Tuning a nanobody against a bacterial 8-oxo-dGTP diphosphatase

A glutamate on the N-terminal loop was the landmark of this site on the target, a bacterial 8-oxo-dGTP diphosphatase. It shared the surface with leucine-bearing strands and several other loops. All structures here were computed, and every verdict on binding was a prediction from the modelled interface, not a measurement.

Target sequence: MAERFLQPDGHLHGVVVACQRADGRWLMIRRSSSVPAPLKVCFPGGALDEGEDQETTLVREMQEELGAIVEPIQCVWNHRWPDRALTLWGWLAELKSTTLTPSPDEVHEILWLSETEALSHPDVLPNTDKFLAALRQAMG

Starting nanobody: QVQLVESGGGLVQPGRSLRLSCAASGYTIKSYVMAWYRQAPGKQRELVASIGSNGRTFYADSVKGRFTISRDNGKNTVYLQMNSLKPEDTAVYYCNVVFGFYWGQGTQVTVSS

Predicted complex (target, then binder):
């Protein structure tokens, strides 16, 4: 899904989706070389379409990017960049699929990372630490 | 692989106009929200204007009515028409996709007597 719509507040709104495996590792991706922020490591997700709510967006984007069936649990974080037209919403979700089919146009590779590995990853996107902190708060 | 190149800056007197261009390569801009930003010395970078694929635009209050963002998808280029320039518009101007964390050199705009 392309990042193509401004919402009425003048921002692109996106969701990032956190699914945890039984061993405590998080489902993350390396972005493809042909998208903005190429080859960076982040949580999967995508932008809201015009008029779409966040739960609908996260379900659609997880299917599109990873072939993943997920169930949204709760929004635990948001971050608004005053110096760019971007707002992100961080969601905890349950992964229902046992097999993932990454879309090569959007995803270079799937990574299962612990919090420590994600926080120390040299290619991780900014503010991943804040979303991980919010996840810890919501789960504990 | 993805590149955005800003041009069209210069030194101008207050009240004059400039048109900035942002040529993109490595992806097709029609699929993305594009934006212009500026950074004056000692200041944080700020959003100036943005344009979505659906034609919706948004402007910072300080430039509304004076600046116009537009896109030419056929040329893979975004423009910023800057009218009625003021000394406080002096800055380096950058374009980017909204989810872009890599910045080019930008183009300098200087408005002074």
């Amino acid at each position: 899904m392309a990042e193509r719509f401004l919402q009425p507040d003048g921002h692109l709104h996106g969701v990032v989706v956190a699914c945890q495996r039984a061993d405590g590792r998080w489902l993350m991706i390396r972005r493809s070389s042909s998208v903005p922020a190429p080859l960076k490591v982040c949580f999967p997700g995508g932008a809201l379409d015009e008029g779409e709510d966040q739960e609908t967006t996260l379900v659609r984007e997880m299917q599109e990017e990873l072939g993943a069936i997920v169930e949204p649990i709760q929004c635990v974080w948001n971050h608004r960049w005053p110096d760019r037209a971007l707002t992100l919403w961080g969601w905890l979700a349950e992964l229902k699929s046992t097999t993932l089919t990454p879309s090569p146009d959007e995803v270079h590779e799937i990574l299962w990372l612990s919090e420590t590995e994600a926080l120390s990853h040299p290619d991780v996107l900014p503010n991943t630490d804040k979303f991980l902190a919010a996840l810890r708060q919501a789960m504990g | 692989q993805v590149q955005l190149v800003e041009s069209g800056g210069g030194l101008v007197q207050p009240g004059r106009s400039l048109r900035l261009s942002c040529a993109a390569s490595g992806y097709t801009i029609k699929s993305y929200v594009m934006a212009w930003y500026r950074q004056a010395p000692g200041k944080q970078r700020e959003l100036v204007a943005s344009i979505g694929s659906n034609g919706r635009t948004f402007y910072a209050d300080s430039v509304k009515g004076r600046f116009t963002i537009s896109r030419d998808n056929g040329k893979n280029t975004v423009y910023l028409q800057m009218n009625s320039l003021k000394p406080e518009d002096t800055a380096v101007y950058y374009c980017n996709v909204v989810f872009g964390f890599y910045w080019g050199q930008g183009t300098q705009v200087t408005v002074s007597s």

Numbering ran sequentially along each chain, not by an antibody scheme. At the start, binder V33 in CDR1 made a main-chain hydrogen bond with that glutamate, target E3. CDR2 lay along target R4 to G10, while binder V98 and F99 in CDR3 met target L86. Each variant was compared with the baseline, the best design up to that point, and all mutations were in the binder.

1. G52->Y, S53->V and V97->K were predicted to be severely damaging. The variant could not be placed reliably, so only the old contacts offered clues. Binder G52 had grazed target R4 and L6, binder S53 had paired backbones with target R4, and binder V97 had rested on target P36. Crowding at position 52 or a charge beside the proline might have been responsible.

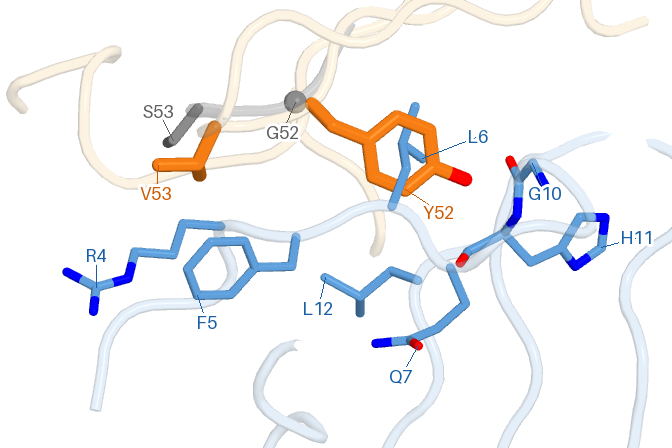
G52->Y and S53->V are overlaid on the baseline pose near target R4, F5 and L6, with old side chains gray, new ones orange and target residues blue. These views use one predicted model apiece and draw its polar contacts as dashes; the text goes by what most predictions agree on, which may be fewer bonds.

2. V33->W with F58->H was far inferior by the score, and no dependable complex emerged. Binder V33 had nestled among target R4, F5, L6 and L12, while binder F58 had covered target D9 and G10. An indole was probably too large for the valine's niche, though the histidine could also have contributed.

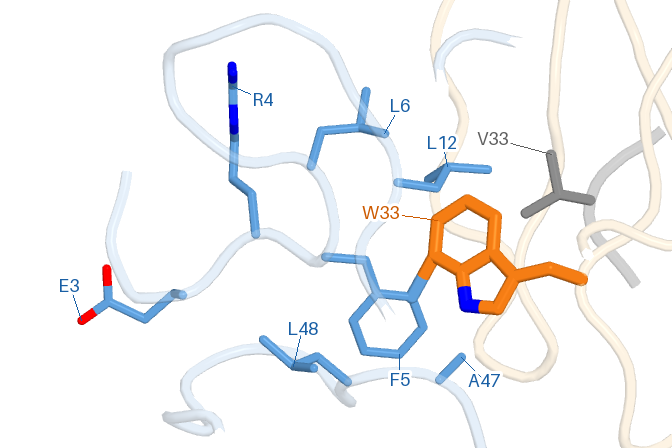
V33->W is shown among target E3, R4, F5, L6 and L12.

3. R56->H and F58->L were predicted to be tolerated, leaving the baseline in place. Binder position 56 lost its salt bridge to target E50 and only brushed target L6. The leucine skimmed target G10 and A85, whereas the phenylalanine had lain against target D9 and G10. These thinner contacts did not explain the level result.

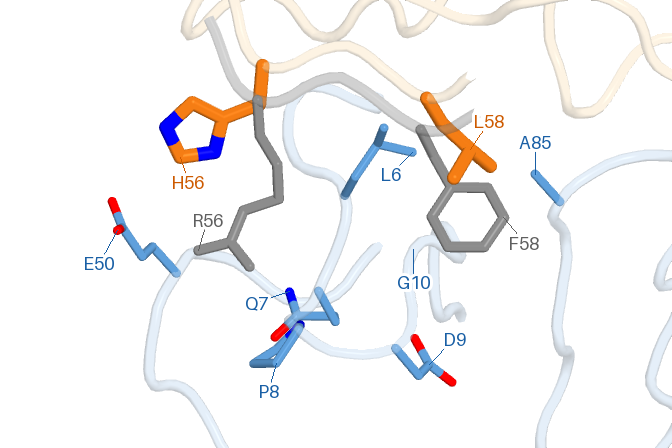
F58->L and R56->H appear beside target L6, D9, G10 and E50.

4. S31->N, F99->W and F101->D came out about equal by the score and were not kept. Binder position 31 stayed at the fringe of target E3 and R4. The tryptophan retained target L86 and L125 and reached L88, but gave up target E3, R31 and A37. The aspartate exchanged target R84, L125 and P126 for A37. Gains and losses may have cancelled.

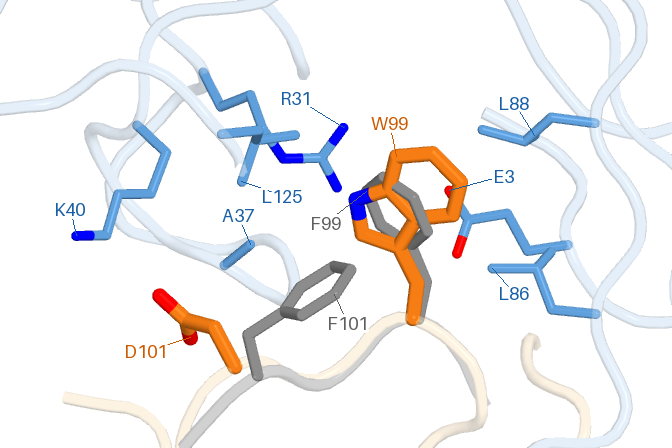
F99->W and F101->D are drawn with target A37, K40, L86, L88 and L125.

5. The variant carrying G52->Y, F99->D and F101->L was expected to be a much weaker binder. Its position on the target was uncertain. Binder F99 had touched target L86 and L125, greasy company for a carboxylate, and binder F101 had leaned on target R84, L125 and P126. Tyrosine at position 52 was also a suspect again.

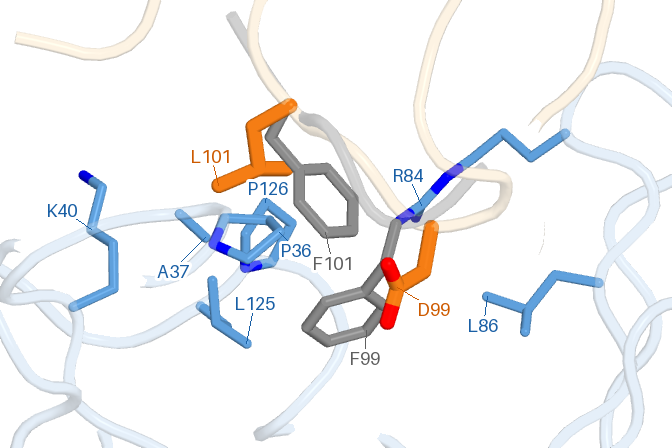
F99->D and F101->L are shown near target R84, L86, L125 and P126.

6. R56->G, F99->W and F101->D were inferior by the score. Glycine removed the salt bridge to target E50 and most contact with target L6. The tryptophan met target E3, L86 and L88, while the aspartate made only glancing contacts. Comparison with variant 4 pointed to the glycine, although the two also differed at binder position 31.

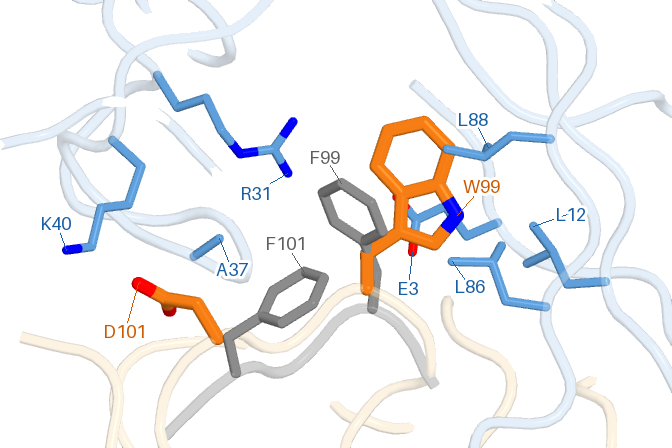
F99->W and F101->D appear with target E3, A37, K40, L86 and L88.

7. G52->L, F58->L and V97->A were predicted to be highly damaging, with no trustworthy binding mode. Leucine at binder position 58 had been tolerated in variant 3, so the likelier causes were bulk at position 52, next to target R4 and L6, or an alanine too short to cover target P36.

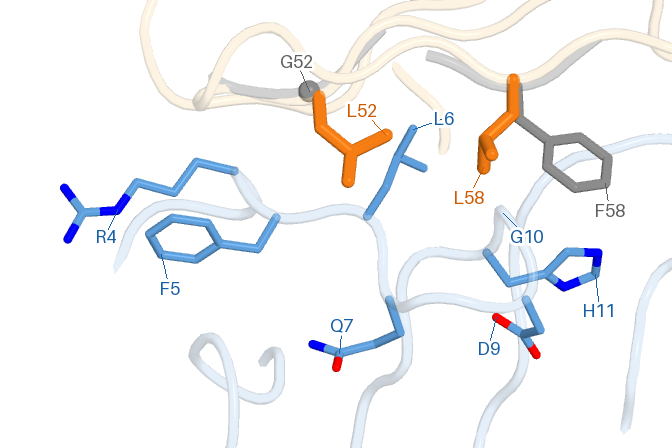
F58->L and G52->L are overlaid on the baseline pose beside target R4, L6, D9 and G10.

8. With S50->M, I51->M and F99->M, the design was far inferior by the score and had no settled placement. Binder S50 had sat against target L6, with binder I51 just in reach of it. A long side chain at position 50 may not have fitted, and flexible methionine may have been a poor substitute for the ring beside target L86.

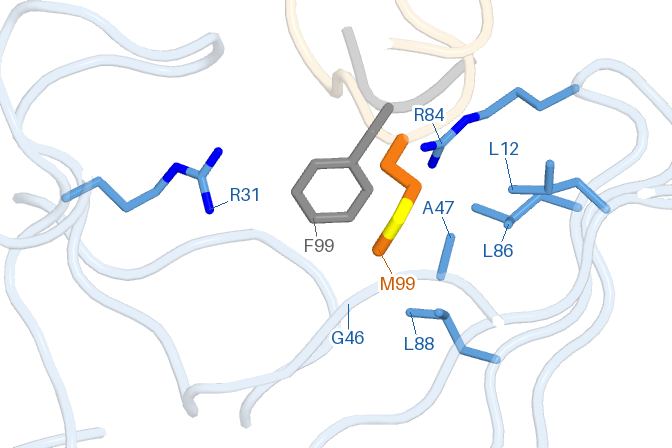
F99->M is drawn among target L12, R31, L86 and L88.

9. Y32->E and S50->D were expected to give a much weaker binder. No reliable complex was available to inspect. Binder Y32 had lain against target E3 and P36, so glutamate could have put like charges together. Aspartate against target L6 might also have shed water without finding a compensating partner.

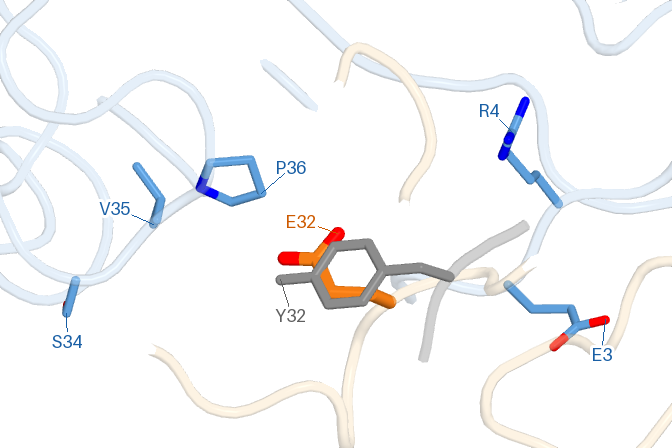
Y32->E is shown beside target E3, S34, V35 and P36.

10. F58->Y with F99->W was predicted to be advantageous and became the baseline. Binder W99 hydrogen-bonded to target E3, as a phenylalanine side chain cannot, and its backbone bonded to target R84. It kept most of the old packing, trading target L125 for P36. Binder Y58 left target D9 and G10 and only grazed L6. The contacts suggested tryptophan as the cause, but neither mutation was tried alone.

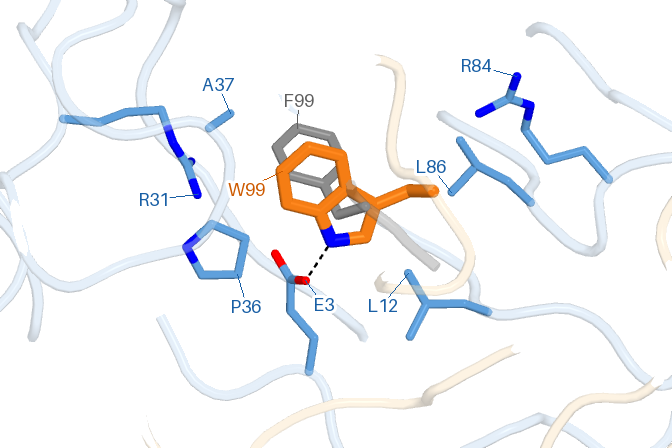
F99->W appears with target E3, R31, P36, R84 and L86.

11. S31->Q, G52->N and R56->E were inferior to the new baseline by the score. The glutamine added contact with target A2, and the asparagine bonded to the backbone of target R4. Binder position 56, however, lost its salt bridge to target E50 and its bond to the backbone of target L6. The charge reversal plausibly outweighed the gains.

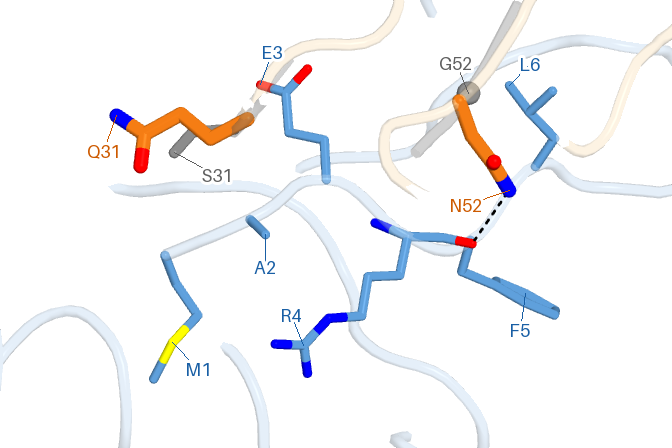
S31->Q and G52->N are shown along target M1 to L6.

12. G52->T, N54->D and F101->D were expected to make a stronger binder, and all were carried forward. The pose shifted. Threonine settled against target R4, F5 and L6, apparently filling space that glycine had left empty. Binder position 54 moved from target F5 to R4. Binder D101 gave up target R84 and P126 for contact with target A37 and a salt bridge to K40. The credit could not be divided.

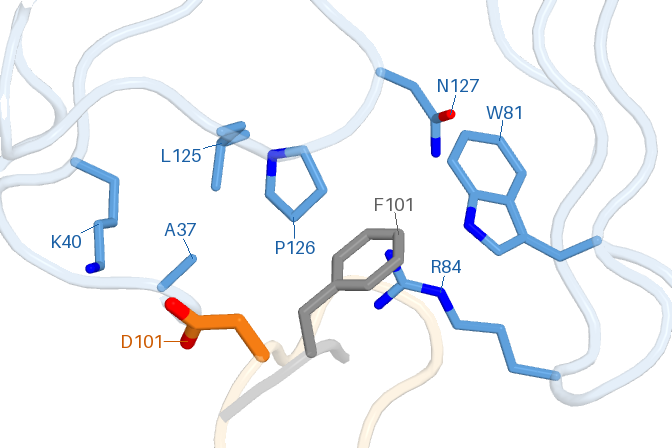
F101->D is drawn near target A37, K40, R84 and P126.

13. S31->A and V97->I were predicted to be damaging. The direct contacts did not show why: the alanine kept the main-chain bond with target E3, and the isoleucine still met target P36. Elsewhere, binder Q44, R45 and V98 lost interactions with the target loop from P82 to R84, perhaps because the nanobody sat a little differently.

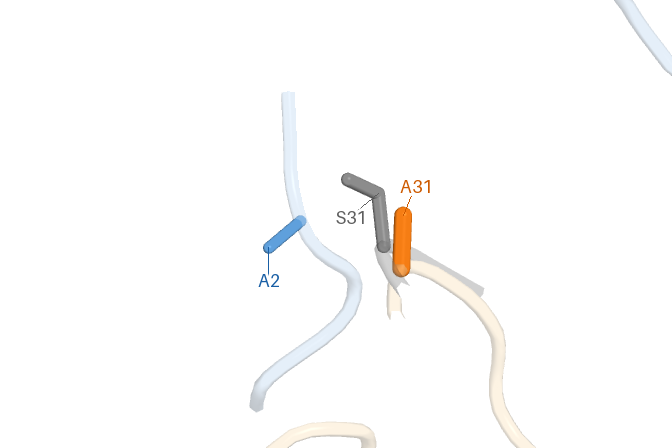
S31->A is shown next to target A2.

14. A weaker binder was expected from S31->N, T52->S and R56->G. The asparagine reached target A2, and the serine bonded to the backbone of target R4 but let go of F5. Glycine forfeited the arginine's salt bridge to target E50 and its hydrogen bond to target R4. Either CDR2 truncation could have accounted for the decline.

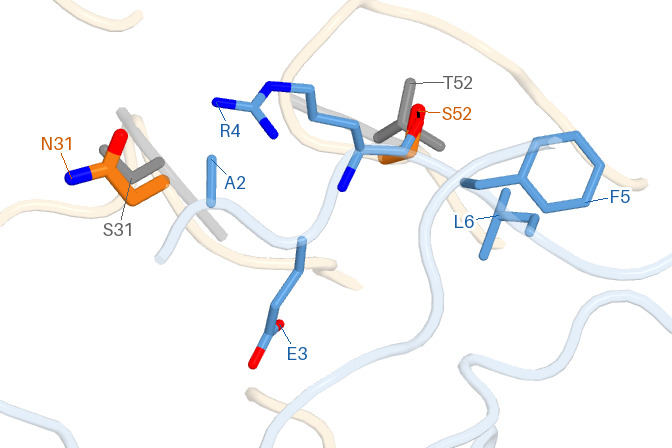
T52->S and S31->N appear along target A2 to L6.

15. Y27->L, Y32->P and V97->L were far inferior by the score, and the complex could not be modelled with confidence. The original side chains had all touched target P36, so its cradle was probably disrupted. Proline may also have distorted CDR1 where its backbone bonded to target E3.

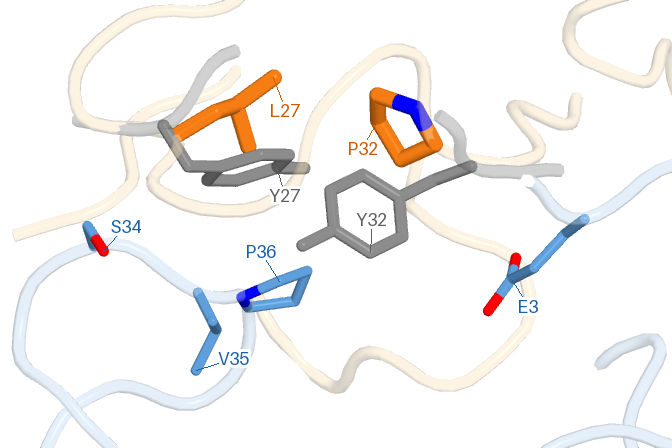
Y32->P and Y27->L are overlaid on the baseline pose near target E3, S34, V35 and P36.

16. Y58->H, V97->F and W99->Y were predicted to be damaging. The histidine gained hydrogen bonds to the backbone of target P8 and G10, and the phenylalanine stayed on target P36. Binder Y99 kept target L86 and L88 but lost the bond to target E3 and the contacts with target L12, G46 and A47. That emptier pocket seemed the likeliest explanation.

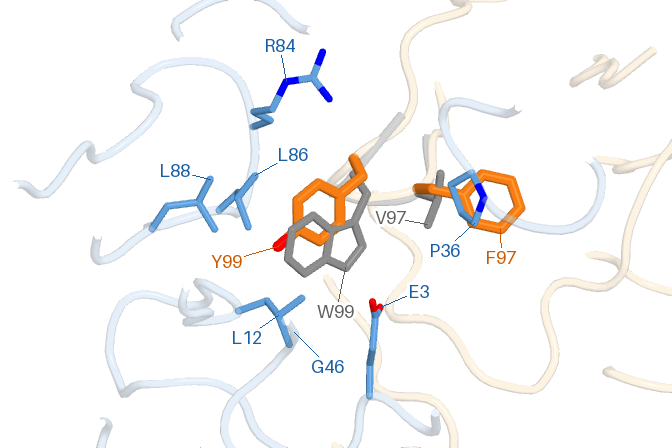
W99->Y and V97->F are drawn with target E3, L12, P36, L86 and L88.

17. S53->W, Y58->H and V98->Q were expected to yield a far weaker binder, and no credible arrangement was found. Binder V98 had been tucked against target L12, A85 and L86, a nonpolar setting likely to disfavor an amide. Tryptophan may have disturbed the bonds from binder S53 to the backbone of target E3. Histidine over target D9 and G10 had allowed a defined complex in variant 16.

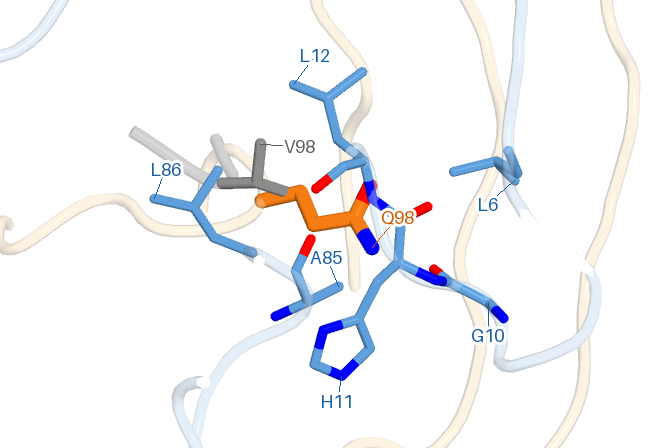
V98->Q is overlaid on the baseline pose among target L12, A85 and L86.

18. S31->N, T57->A and G100->D were superior by the score and were kept. Binder N31 added contact with target A2 while preserving the main-chain bond with E3. Binder position 57 had no lasting contact before or after, and position 100 lost its backbone bond to target R84. The contacts explained little, particularly as S31->N had also appeared in a level variant and an inferior one.

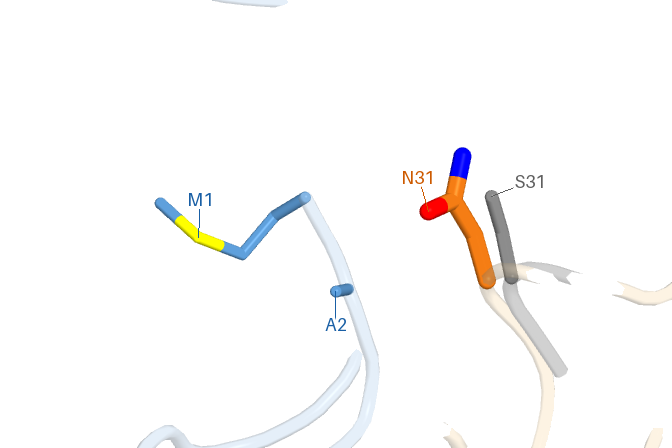
S31->N is shown beside target M1 and A2.

Variant 18 was the best design overall, far superior to the start by the score and with a confidently predicted interface. It carried S31->N, G52->T, N54->D, T57->A, F58->Y, F99->W, G100->D and F101->D.

Final nanobody: QVQLVESGGGLVQPGRSLRLSCAASGYTIKNYVMAWYRQAPGKQRELVASITSDGRAYYADSVKGRFTISRDNGKNTVYLQMNSLKPEDTAVYYCNVVWDDYWGQGTQVTVSS

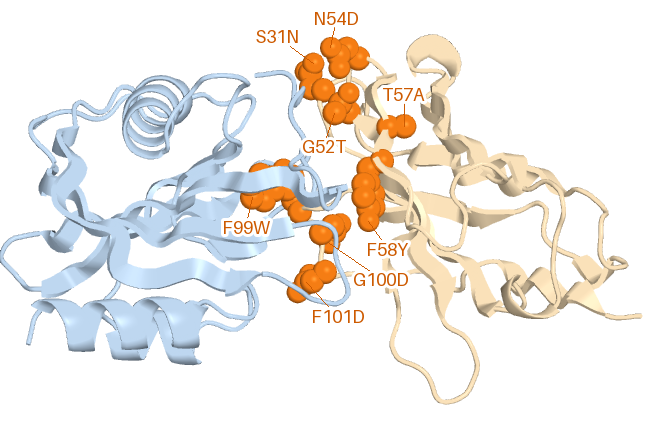
The whole final complex is shown with the target pale blue, the binder pale orange and side chains that differ from the start as orange spheres.

The predictions favored a binder that gripped the target's N-terminal loop while filling the leucine patch beside it. Tryptophan at binder position 99 did both, bonding to target E3 and lying against target L12, L86 and L88, although it did not bring a gain in every combination. Binder N31, V33 and S53 held target E3 through their backbones. Compact side chains suited the close quarters: valines at binder positions 33 and 98, serine at 50 and threonine at 52.

Around that core, the models favored binder Y27, Y32 and V97 enclosing target P36, and a tyrosine at binder position 58 over target P8 to G10. Arginine at binder position 56 paired with target E50, though a variant with histidine there was tolerated. Aspartates were accommodated at binder positions 54, 100 and 101, but the salt bridge to target K40 was absent from the final model.

Because mutations always came in groups, the things to avoid remained inferences. The predictions disfavored variants with bulky residues at binder positions 33, 50, 52 or 53, glycine or glutamate at 56, an acid at 32, 50 or 99, or glutamine at 98. Every variant that altered the tyrosines or valine around target P36 was also predicted to bind more weakly.